# Editing a minibinder against a probable head completion/stabilization protein

How can a helical binder grip a surface made largely of loops, where acidic side chains and exposed backbone lie among only a few nonpolar groups? That was the problem posed by this site on a probable head completion/stabilization protein. Polar groups are well served by water, so a binder has to repay whatever solvation it takes away. The structures and the effects on binding described here all came from computer prediction, and none from experiment.

The target sequence, possibly a single domain of the protein: MFNGRTQDYDDTVITNNGFWSDIYVEEFQKQRAIPLQIPVEMVKAALVAAIQGVDLDLADVAESYRKSAVNSVTEISSPLINDENYAETLYKKAVFARAKAELLPEFNTLSGREIHQNRDYVTEQKSLLAEATHAIRTLKGKKRGSVWLL

The starting 88-residue minibinder: SYMAIIELRRLVERLEREEDPEKAIEIAEEIVEIAANNRLSAEHLMEFRVGVGAYYRESKHRLTYKQRKQLKRLIYQLSQIEHEAKQQ

Computed backbone of the complex, before any changes:
């Protein structure tokens, strides 16, 4: 179904200057099926806000790792999934879910393709926020080294 | 092995000065190979993981996506070797 869509996904990386992963806008757009009609600056703003919130929620986790000379998420010895350790996967899951939850109201305002606004985005929003909360809680539990044992 | 530790320290020093990401990845690969083939203490392995990790953090804005993935995989391998050494 090509209807004149020749725009590529955005190739911007949002660099994380802290302990956690850099975020690739294209990866978010693809994995979470973000409509290309949503202005990219709105997508980036949602991702930045999500990163800031998740990093704050995980600040104690990051500090605990730094005390053990583990200085970034890439240094955690968790299982490897698609060239990432599982901790990176959980972090990205939390960020992407929160960012999508923020963007969901905009999905129903897309031009030309939305004839009815009967989509219950509130239920999907709650599911995405629960997903993020669960990922964050898993990261908090794993900092004690049970499954991730150092 | 005392000789392996000396060689690894020299490799980390070279890595710190390397400006070509492809050559840096080759140095990091050699670090992992030597660490995997020698029985080093967890404390020494931590030193080398920290060194490679520091290179990644300082250089990542200059790396392609593929180069970032390659370095993250190498850092993960060092972390696994270090973890195994802690279990001994």
């Amino acid at each position: 179904m090509f209807n004149g869509r020749t725009q590529d996904y955005d190739d911007t990386v949002i660099t994380n200057n802290g302990f956690w992963s850099d975020i690739y806008v294209e990866e978010f757009q693809k994995q979470r099926a973000i409509p290309l009609q949503i202005p990219v600056e709105m997508v980036k703003a949602a991702l930045v806000a999500a990163i800031q919130g998740v990093d704050l929620d995980l600040a104690d986790v990051a500090e605990s790792y730094r005390k053990s000379a583990v200085n970034s998420v890439t240094e955690i010895s968790s299982p490897l999934i698609n060239d990432e350790n599982y901790a990176e996967t959980l972090y990205k899951k939390a960020v992407f879910a929160r960012a999508k939850a923020e963007l969901l109201p905009e999905f129903n305002t897309l031009s030309g393709r939305e004839i009815h606004q009967n989509r219950d985005y509130v239920t999907e929003q709650k599911s995405l926020l629960a997903e993020a909360t669960h990922a964050i809680r898993t990261l908090k539990g794993k900092k004690r080294g049970s499954v991730w044992l150092l | 092995s005392y000789m392996a530790i000396i060689e690894l320290r020299r490799l980390v020093e070279r890595l710190e000065r390397e400006e070509d990401p492809e050559k840096a990845i080759e140095i990091a690969e050699e670090i992992v190979e030597i660490a995997a083939n020698n029985r080093l203490s967890a404390e020494h392995l931590m030193e080398f993981r920290v060194g490679v990790g520091a290179y990644y953090r300082e250089s990542k804005h200059r790396l392609t996506y593929k180069q970032r993935k390659q370095l993250k995989r190498l850092i993960y391998q060092l972390s696994q070797i270090e973890h195994e050494a802690k279990q001994q």

The binder faced the target with its third and fourth helices. Its Arg49 and Arg57 formed salt bridges with target Glu75, Lys60 and Arg68 with Asp22, Lys72 with Glu88, and Arg73 with Asp83. Binder Tyr65 rested against target Tyr24, and Tyr76 against the Ser78–Leu80 loop. Each round was built on, and compared with, the working design, meaning the best up to that point. Edited positions always belong to the binder.

## Round 1: Gln80→Lys

Gln80→Lys was computed to be unfavorable and was dropped. On helix 4, the glutamine had only grazed target Ser77 and Ser78, yet with lysine the binder could not be placed reliably. That neutral loop segment may offer a positive charge little, although such faint contacts hardly explain the loss.

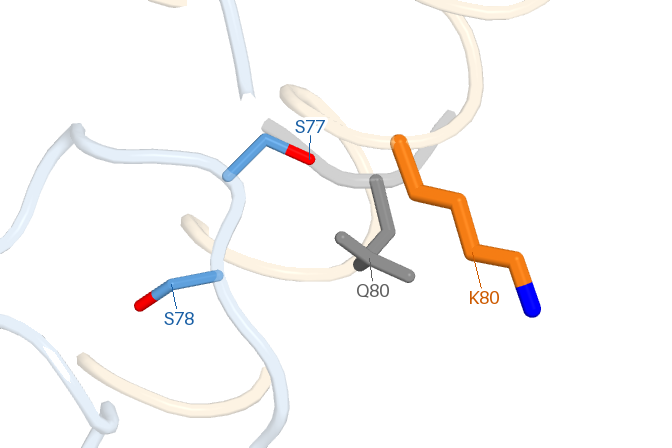
Gln80→Lys beside target Ser77 and Ser78, with the old side chain gray, the new one orange and target residues blue. Each close-up shows one of several predicted models, with close polar atoms joined by dashes; only those that persist from model to model count as bonds in the text.

## Round 2: Val50→Arg/Arg68→Ser

Val50→Arg/Arg68→Ser underperformed in silico and was set aside. No dependable complex emerged. Val50, on helix 3, had just brushed target Ala69 and Asn71, whereas Arg68, on helix 4, had paired with Asp22 and hydrogen-bonded to Tyr24. Serine is too short and uncharged to do that job, but the new arginine could also have been responsible.

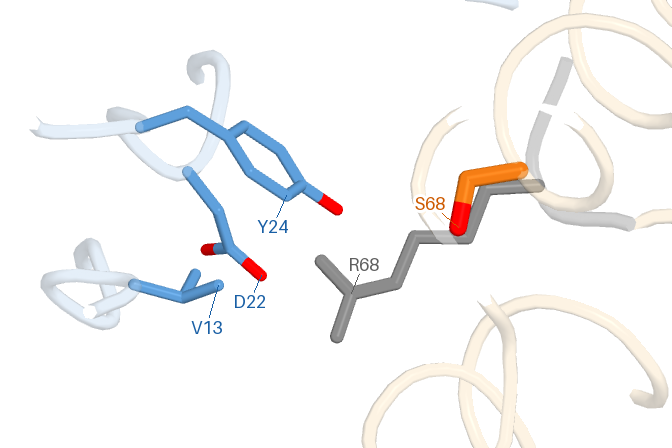
Arg68→Ser with target Val13, Asp22 and Tyr24.

## Round 3: Leu63→Phe/Gln80→Asn

With Leu63→Phe/Gln80→Asn, predicted affinity was higher, and the pair entered the working design. Loop position 63 made no lasting target contact before or after. The shorter amide of Asn80 hydrogen-bonded to target Ser77, and binder His83 took over from Ser79 in leaning on that serine. Better placement of the amide was a plausible cause, though neither edit was tested alone.

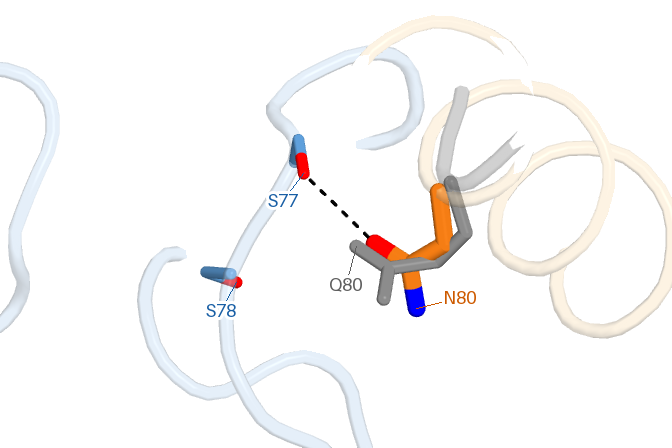
Gln80→Asn next to target Ser77 and Ser78.

## Round 4: Tyr65→His

Tyr65→His was predicted to be tolerated, with no real gain, so tyrosine stayed. At the start of helix 4, histidine kept the contact with target Tyr24 and added a hydrogen bond to it. Either ring apparently served, and the new bond may only have repaid the water it displaced.

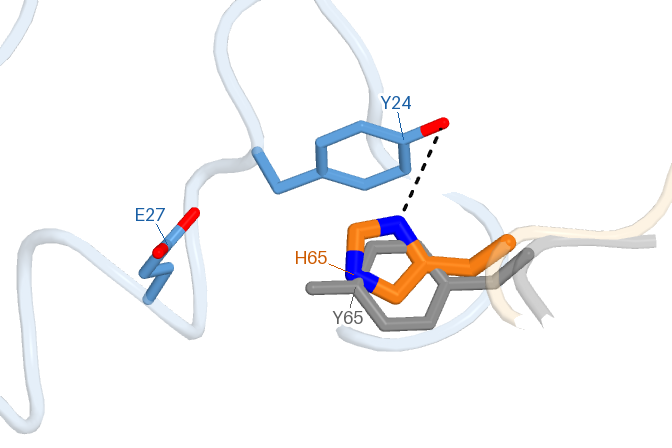
Tyr65→His with target Tyr24 and Glu27.

## Round 5: Arg57→Tyr

Arg57→Tyr was predicted to weaken binding and was not kept. The salt bridge from helix 3 to target Glu75 disappeared, and the binder adopted a different pose, with Tyr57 skimming target Asn118 and Val122. The charge had probably helped hold the original orientation.

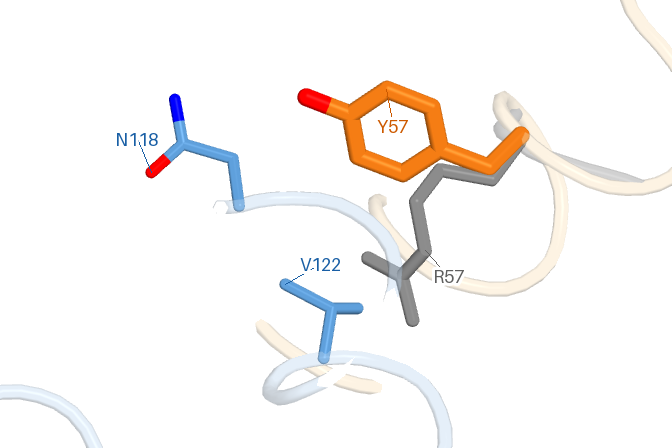
Arg57→Tyr near target Asn118 and Val122, with the old binder laid onto the new pose.

## Round 6: Gly53→Asn/Arg68→Lys

For Gly53→Asn/Arg68→Lys, predicted affinity was lower, and the working design stood. Where glycine had scarcely reached target Glu75 from helix 3, Asn53 hydrogen-bonded to it and to Ser72. Binder Arg57, however, traded its Glu75 salt bridge for contacts with Ser72 and the Gly18 backbone. Lys68 still bonded to target Tyr24 but no longer paired with Asp22, and binder Tyr76 lost its hydrogen bonds to target backbone. The new polar contacts seemed a poor exchange, whichever edit was to blame.

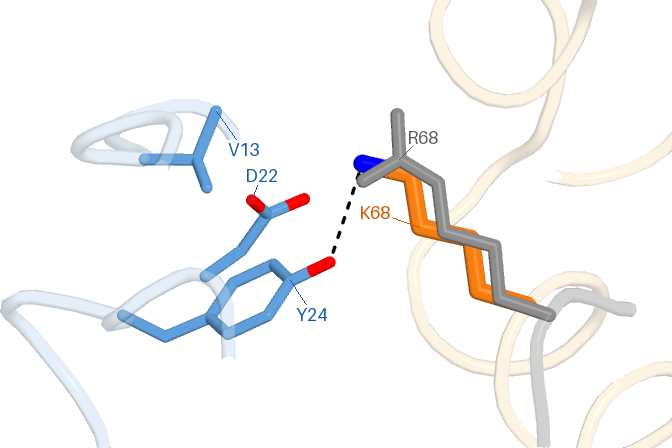
Arg68→Lys with target Val13, Asp22 and Tyr24.

## Round 7: Lys60→Ala

Lys60→Ala was predicted to be severely damaging and was discarded. From helix 3, the lysine had lain against target Asp22 and formed a salt bridge with it. Alanine has neither the reach nor the charge, and the complex became uncertain, suggesting that Arg68 alone could not secure this acidic loop.

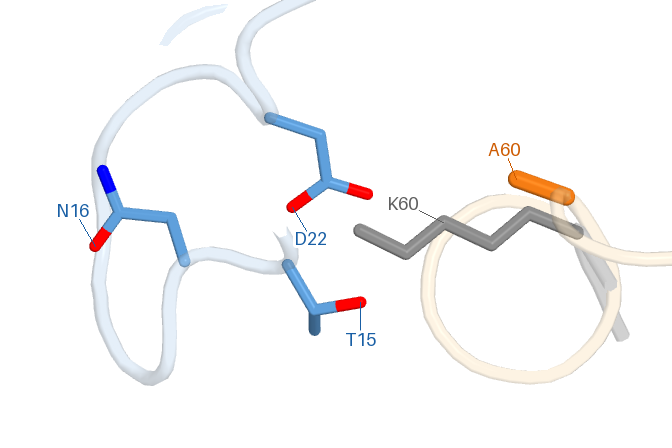
Lys60→Ala with target Thr15, Asn16 and Asp22.

## Round 8: Arg49→Lys/Tyr65→Gln

Arg49→Lys/Tyr65→Gln underperformed badly in silico and went no further. No trustworthy pose was found. Arg49, on helix 3, had both paired with target Glu75 and hydrogen-bonded to the Ala69 backbone. Lysine keeps the charge but lacks the broad guanidinium group suited to spanning such partners. Gln65 also removed the ring beside target Tyr24, so the cause remained ambiguous.

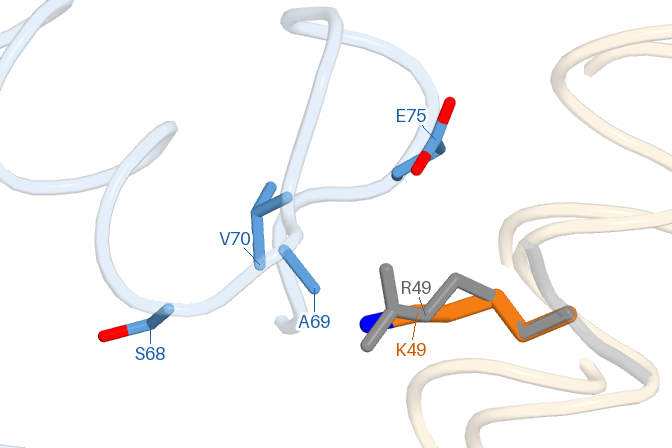
Arg49→Lys laid onto the earlier design's pose, with target Ser68, Ala69, Val70 and Glu75.

## Round 9: Lys72→Leu

Lys72→Leu was computed to be strongly unfavorable, so lysine remained. On helix 4, it had run along target Thr74 to form a salt bridge with Glu88. Leucine offers hydrocarbon contact but nothing for a carboxylate, which probably explains why the binder no longer docked convincingly.

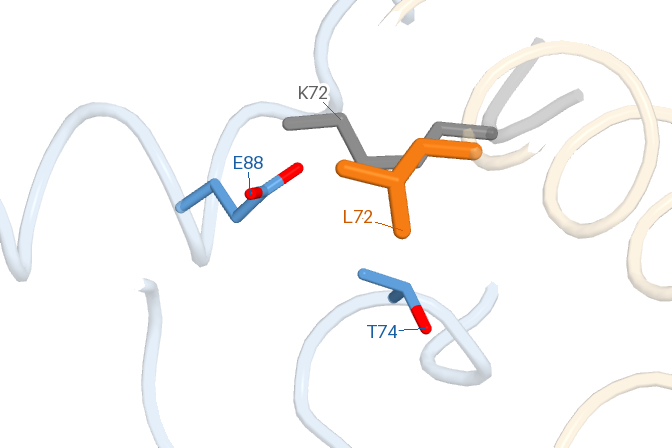
Lys72→Leu with target Thr74 and Glu88.

## Round 10: Tyr76→Phe

Tyr76→Phe left predicted affinity about the same and was not adopted. From helix 4, tyrosine had hydrogen-bonded to the backbone of target Ser78 and Leu80 while touching Pro79, Leu80 and Asn85. Phenylalanine lost those bonds but nestled against Ser78, Leu80 and Asn85. The ring therefore seemed to matter more than the hydroxyl.

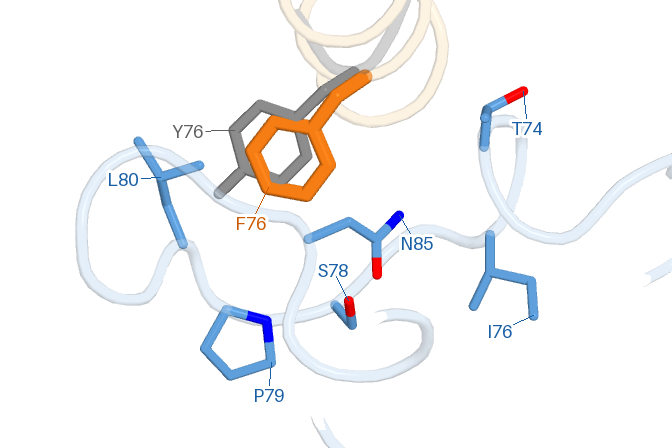
Tyr76→Phe with target Thr74, Ile76, Ser78, Pro79, Leu80 and Asn85.

## Round 11: Arg49→Gly

Arg49→Gly was predicted to weaken binding greatly and was rejected. Removing the side chain took away its links to target Glu75 and Ala69, and the binder's position became unclear. This lone edit pointed to Arg49 as an anchor, although glycine may also have loosened the helix.

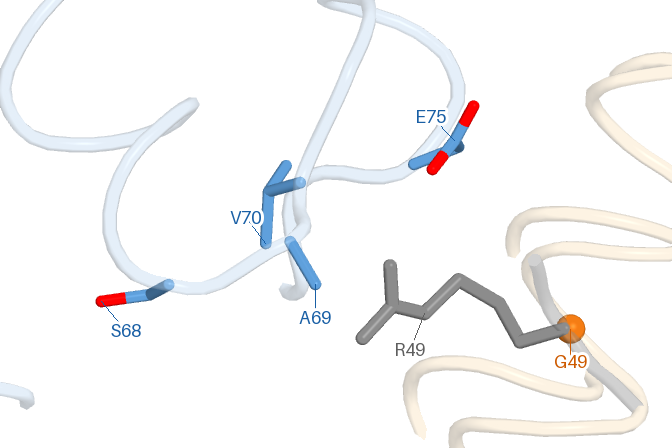
Arg49→Gly laid onto the earlier design's pose, with target Ser68, Ala69, Val70 and Glu75.

## Round 12: Arg57→Gly/Ser79→Thr

Arg57→Gly/Ser79→Thr was computed to be unfavorable, and neither edit was kept. On helix 4, Thr79 preserved serine's hydrogen bond to the target Glu75 backbone and added contact with Glu75 and Ser77. Gly57 lost the Glu75 salt bridge, and the binder moved on the target. The parallel with round 5 suggested the missing arginine, without clearing threonine.

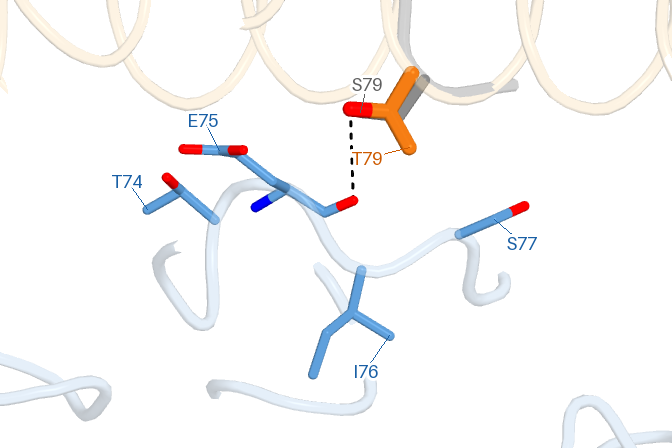
Ser79→Thr with target Thr74, Glu75, Ile76 and Ser77.

## Round 13: Arg49→Glu

Arg49→Glu was predicted to be highly damaging, and arginine was retained. The model gave no credible arrangement. In the old pose, a carboxylate would have faced target Glu75 with like charge and could not have donated a hydrogen bond to the Ala69 backbone.

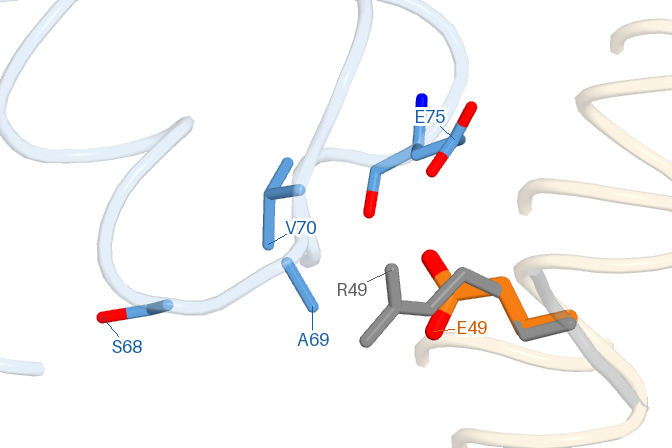
Arg49→Glu laid onto the earlier design's pose, with target Ser68, Ala69, Val70 and Glu75.

## Round 14: Ser79→Ala

Ser79→Ala outperformed the working design in silico and was carried forward. Alanine gave up the hydrogen bond to the target Glu75 backbone and simply sat against that residue, while binder Arg68 gained contact with target Tyr24. A methyl group is cheaper to bury than a hydroxyl and favors a helix, either of which could have outweighed the lost bond.

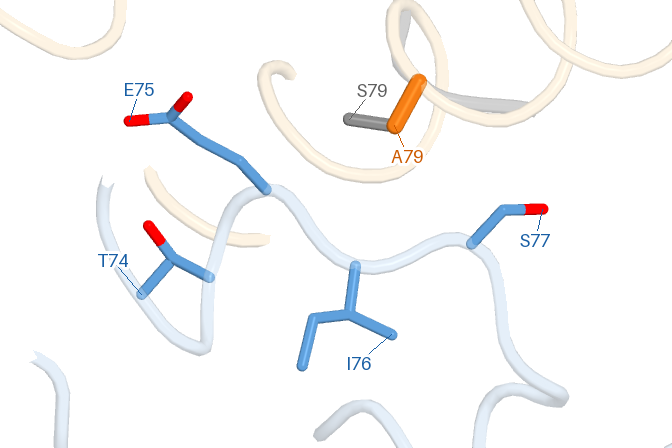
Ser79→Ala with target Thr74, Glu75, Ile76 and Ser77.

## Round 15: Arg49→Leu/Ile75→Leu

With Arg49→Leu/Ile75→Leu, predicted affinity was far lower, and both were dropped. The docking became unreliable. Arg49 had touched target Val70 as well as holding Glu75 and Ala69, and leucine could replace none of its polar bonds. Given the earlier rounds, that loss may have sufficed, leaving the effect of reshaping Ile75, on helix 4 against target Glu75, unknown.

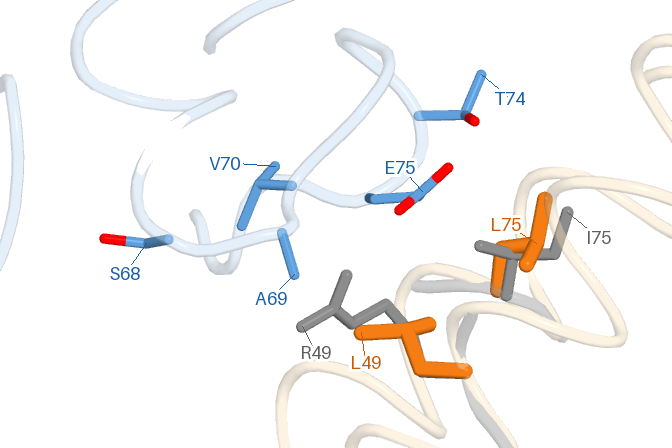
Arg49→Leu/Ile75→Leu laid onto the earlier design's pose, with target Ser68, Ala69, Val70, Thr74 and Glu75.

## Round 16: Lys72→Tyr/Asn80→Gln

Lys72→Tyr/Asn80→Gln was predicted to weaken binding sharply and was abandoned. The complex was left poorly defined, after the edits removed the lysine paired with target Glu88 and the asparagine bonded to Ser77. Since Gln80 had allowed a defined pose at the start, the lost charge was the likelier cause, as in round 9.

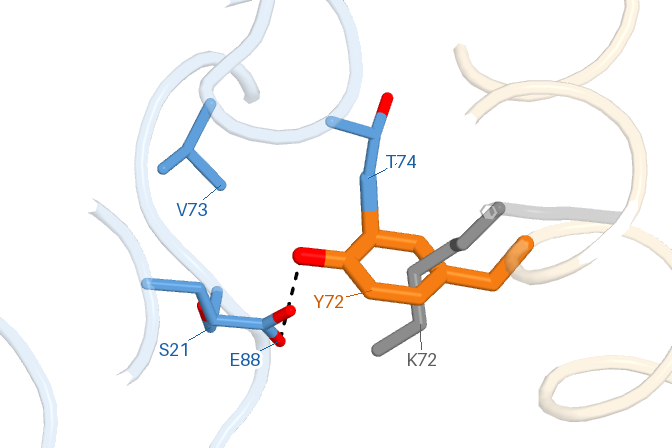
Lys72→Tyr with target Ser21, Val73, Thr74 and Glu88.

## Round 17: Thr64→Asn/His83→Gln

Thr64→Asn/His83→Gln was predicted to be advantageous and joined the working design. Loop residue Thr64 had faintly contacted target Asp10, and Asn64 found no regular partner. On helix 4, Gln83 lay against target Ser77 as histidine had, while binder Arg68 lost its packing against Tyr24. These contacts did not explain the gain.

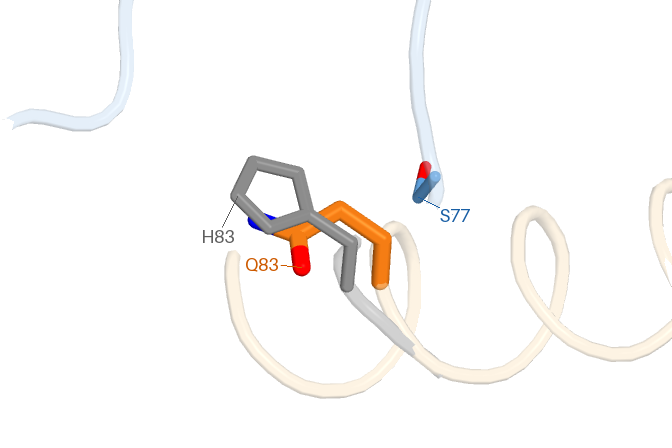
His83→Gln beside target Ser77.

## Round 18: Tyr76→Trp

Tyr76→Trp was predicted to strengthen binding and was kept. Tryptophan retained the hydrogen bond to the target Ser78 backbone and the contact with Leu80. It gave up the Leu80 backbone bond and the packing against Ser78 and Asn85, and binder Asn80 lost its bond to Ser77. The broader ring may have covered Leu80 better, but the contacts alone did not account for the improvement.

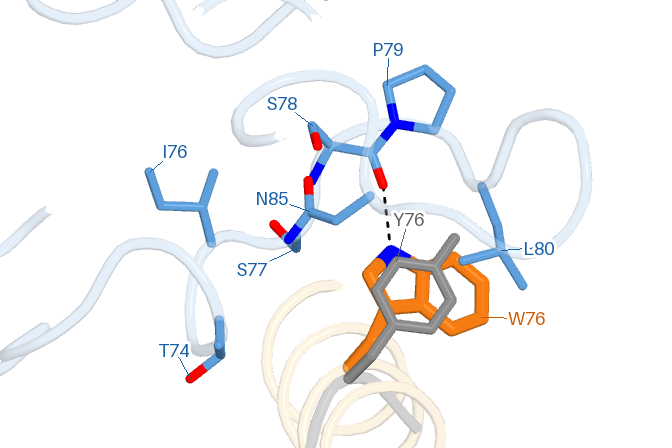
Tyr76→Trp with target Thr74, Ile76, Ser77, Ser78, Pro79, Leu80 and Asn85.

## The final design

The best design carried Leu63→Phe/Thr64→Asn/Tyr76→Trp/Ser79→Ala/Gln80→Asn/His83→Gln. It far outperformed the start in silico, with a confidently modelled interface that retained the original salt bridges.

Its sequence: SYMAIIELRRLVERLEREEDPEKAIEIAEEIVEIAANNRLSAEHLMEFRVGVGAYYRESKHRFNYKQRKQLKRLIWQLANIEQEAKQQ

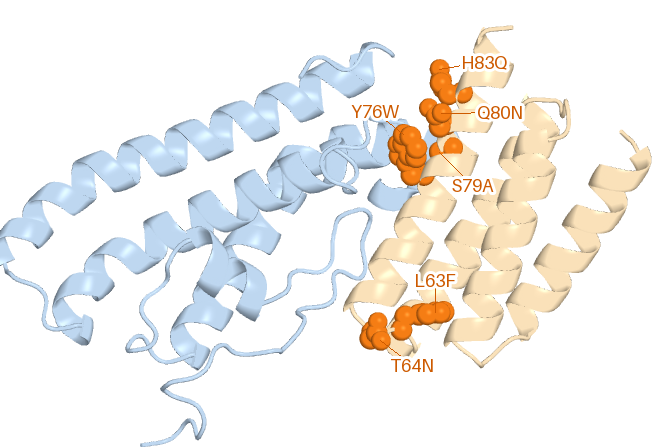
The whole final complex, with the target pale blue, the binder pale orange and side chains that differ from the start as orange spheres.

## What this target wants

The predictions favored long, basic binder side chains facing the target's carboxylates. The strongest evidence was for Arg49 at Glu75 and the Ala69 backbone, Lys60 at Asp22, and Lys72 at Glu88. Arg57 appeared to steady the pose at Glu75. Arg68 at Asp22 also looked worth keeping, though it was never edited alone, and Arg73 at Asp83 went untested.

Around these charges, the models preferred a large aromatic at binder position 76 against target Leu80, ideally tryptophan, and a small alanine at 79. They accepted tyrosine or histidine at 65 beside target Tyr24. Asn80 and the edits at 63, 64 and 83 were favored only in pairs.

The predictions argued against removing or reversing the anchoring charges, replacing them with hydrophobic groups, or putting lysine at 80. Even swaps of arginine for lysine appeared only in variants that fared worse. An extra hydrogen bond was no guarantee of higher predicted affinity, particularly when salt bridges were lost along the way.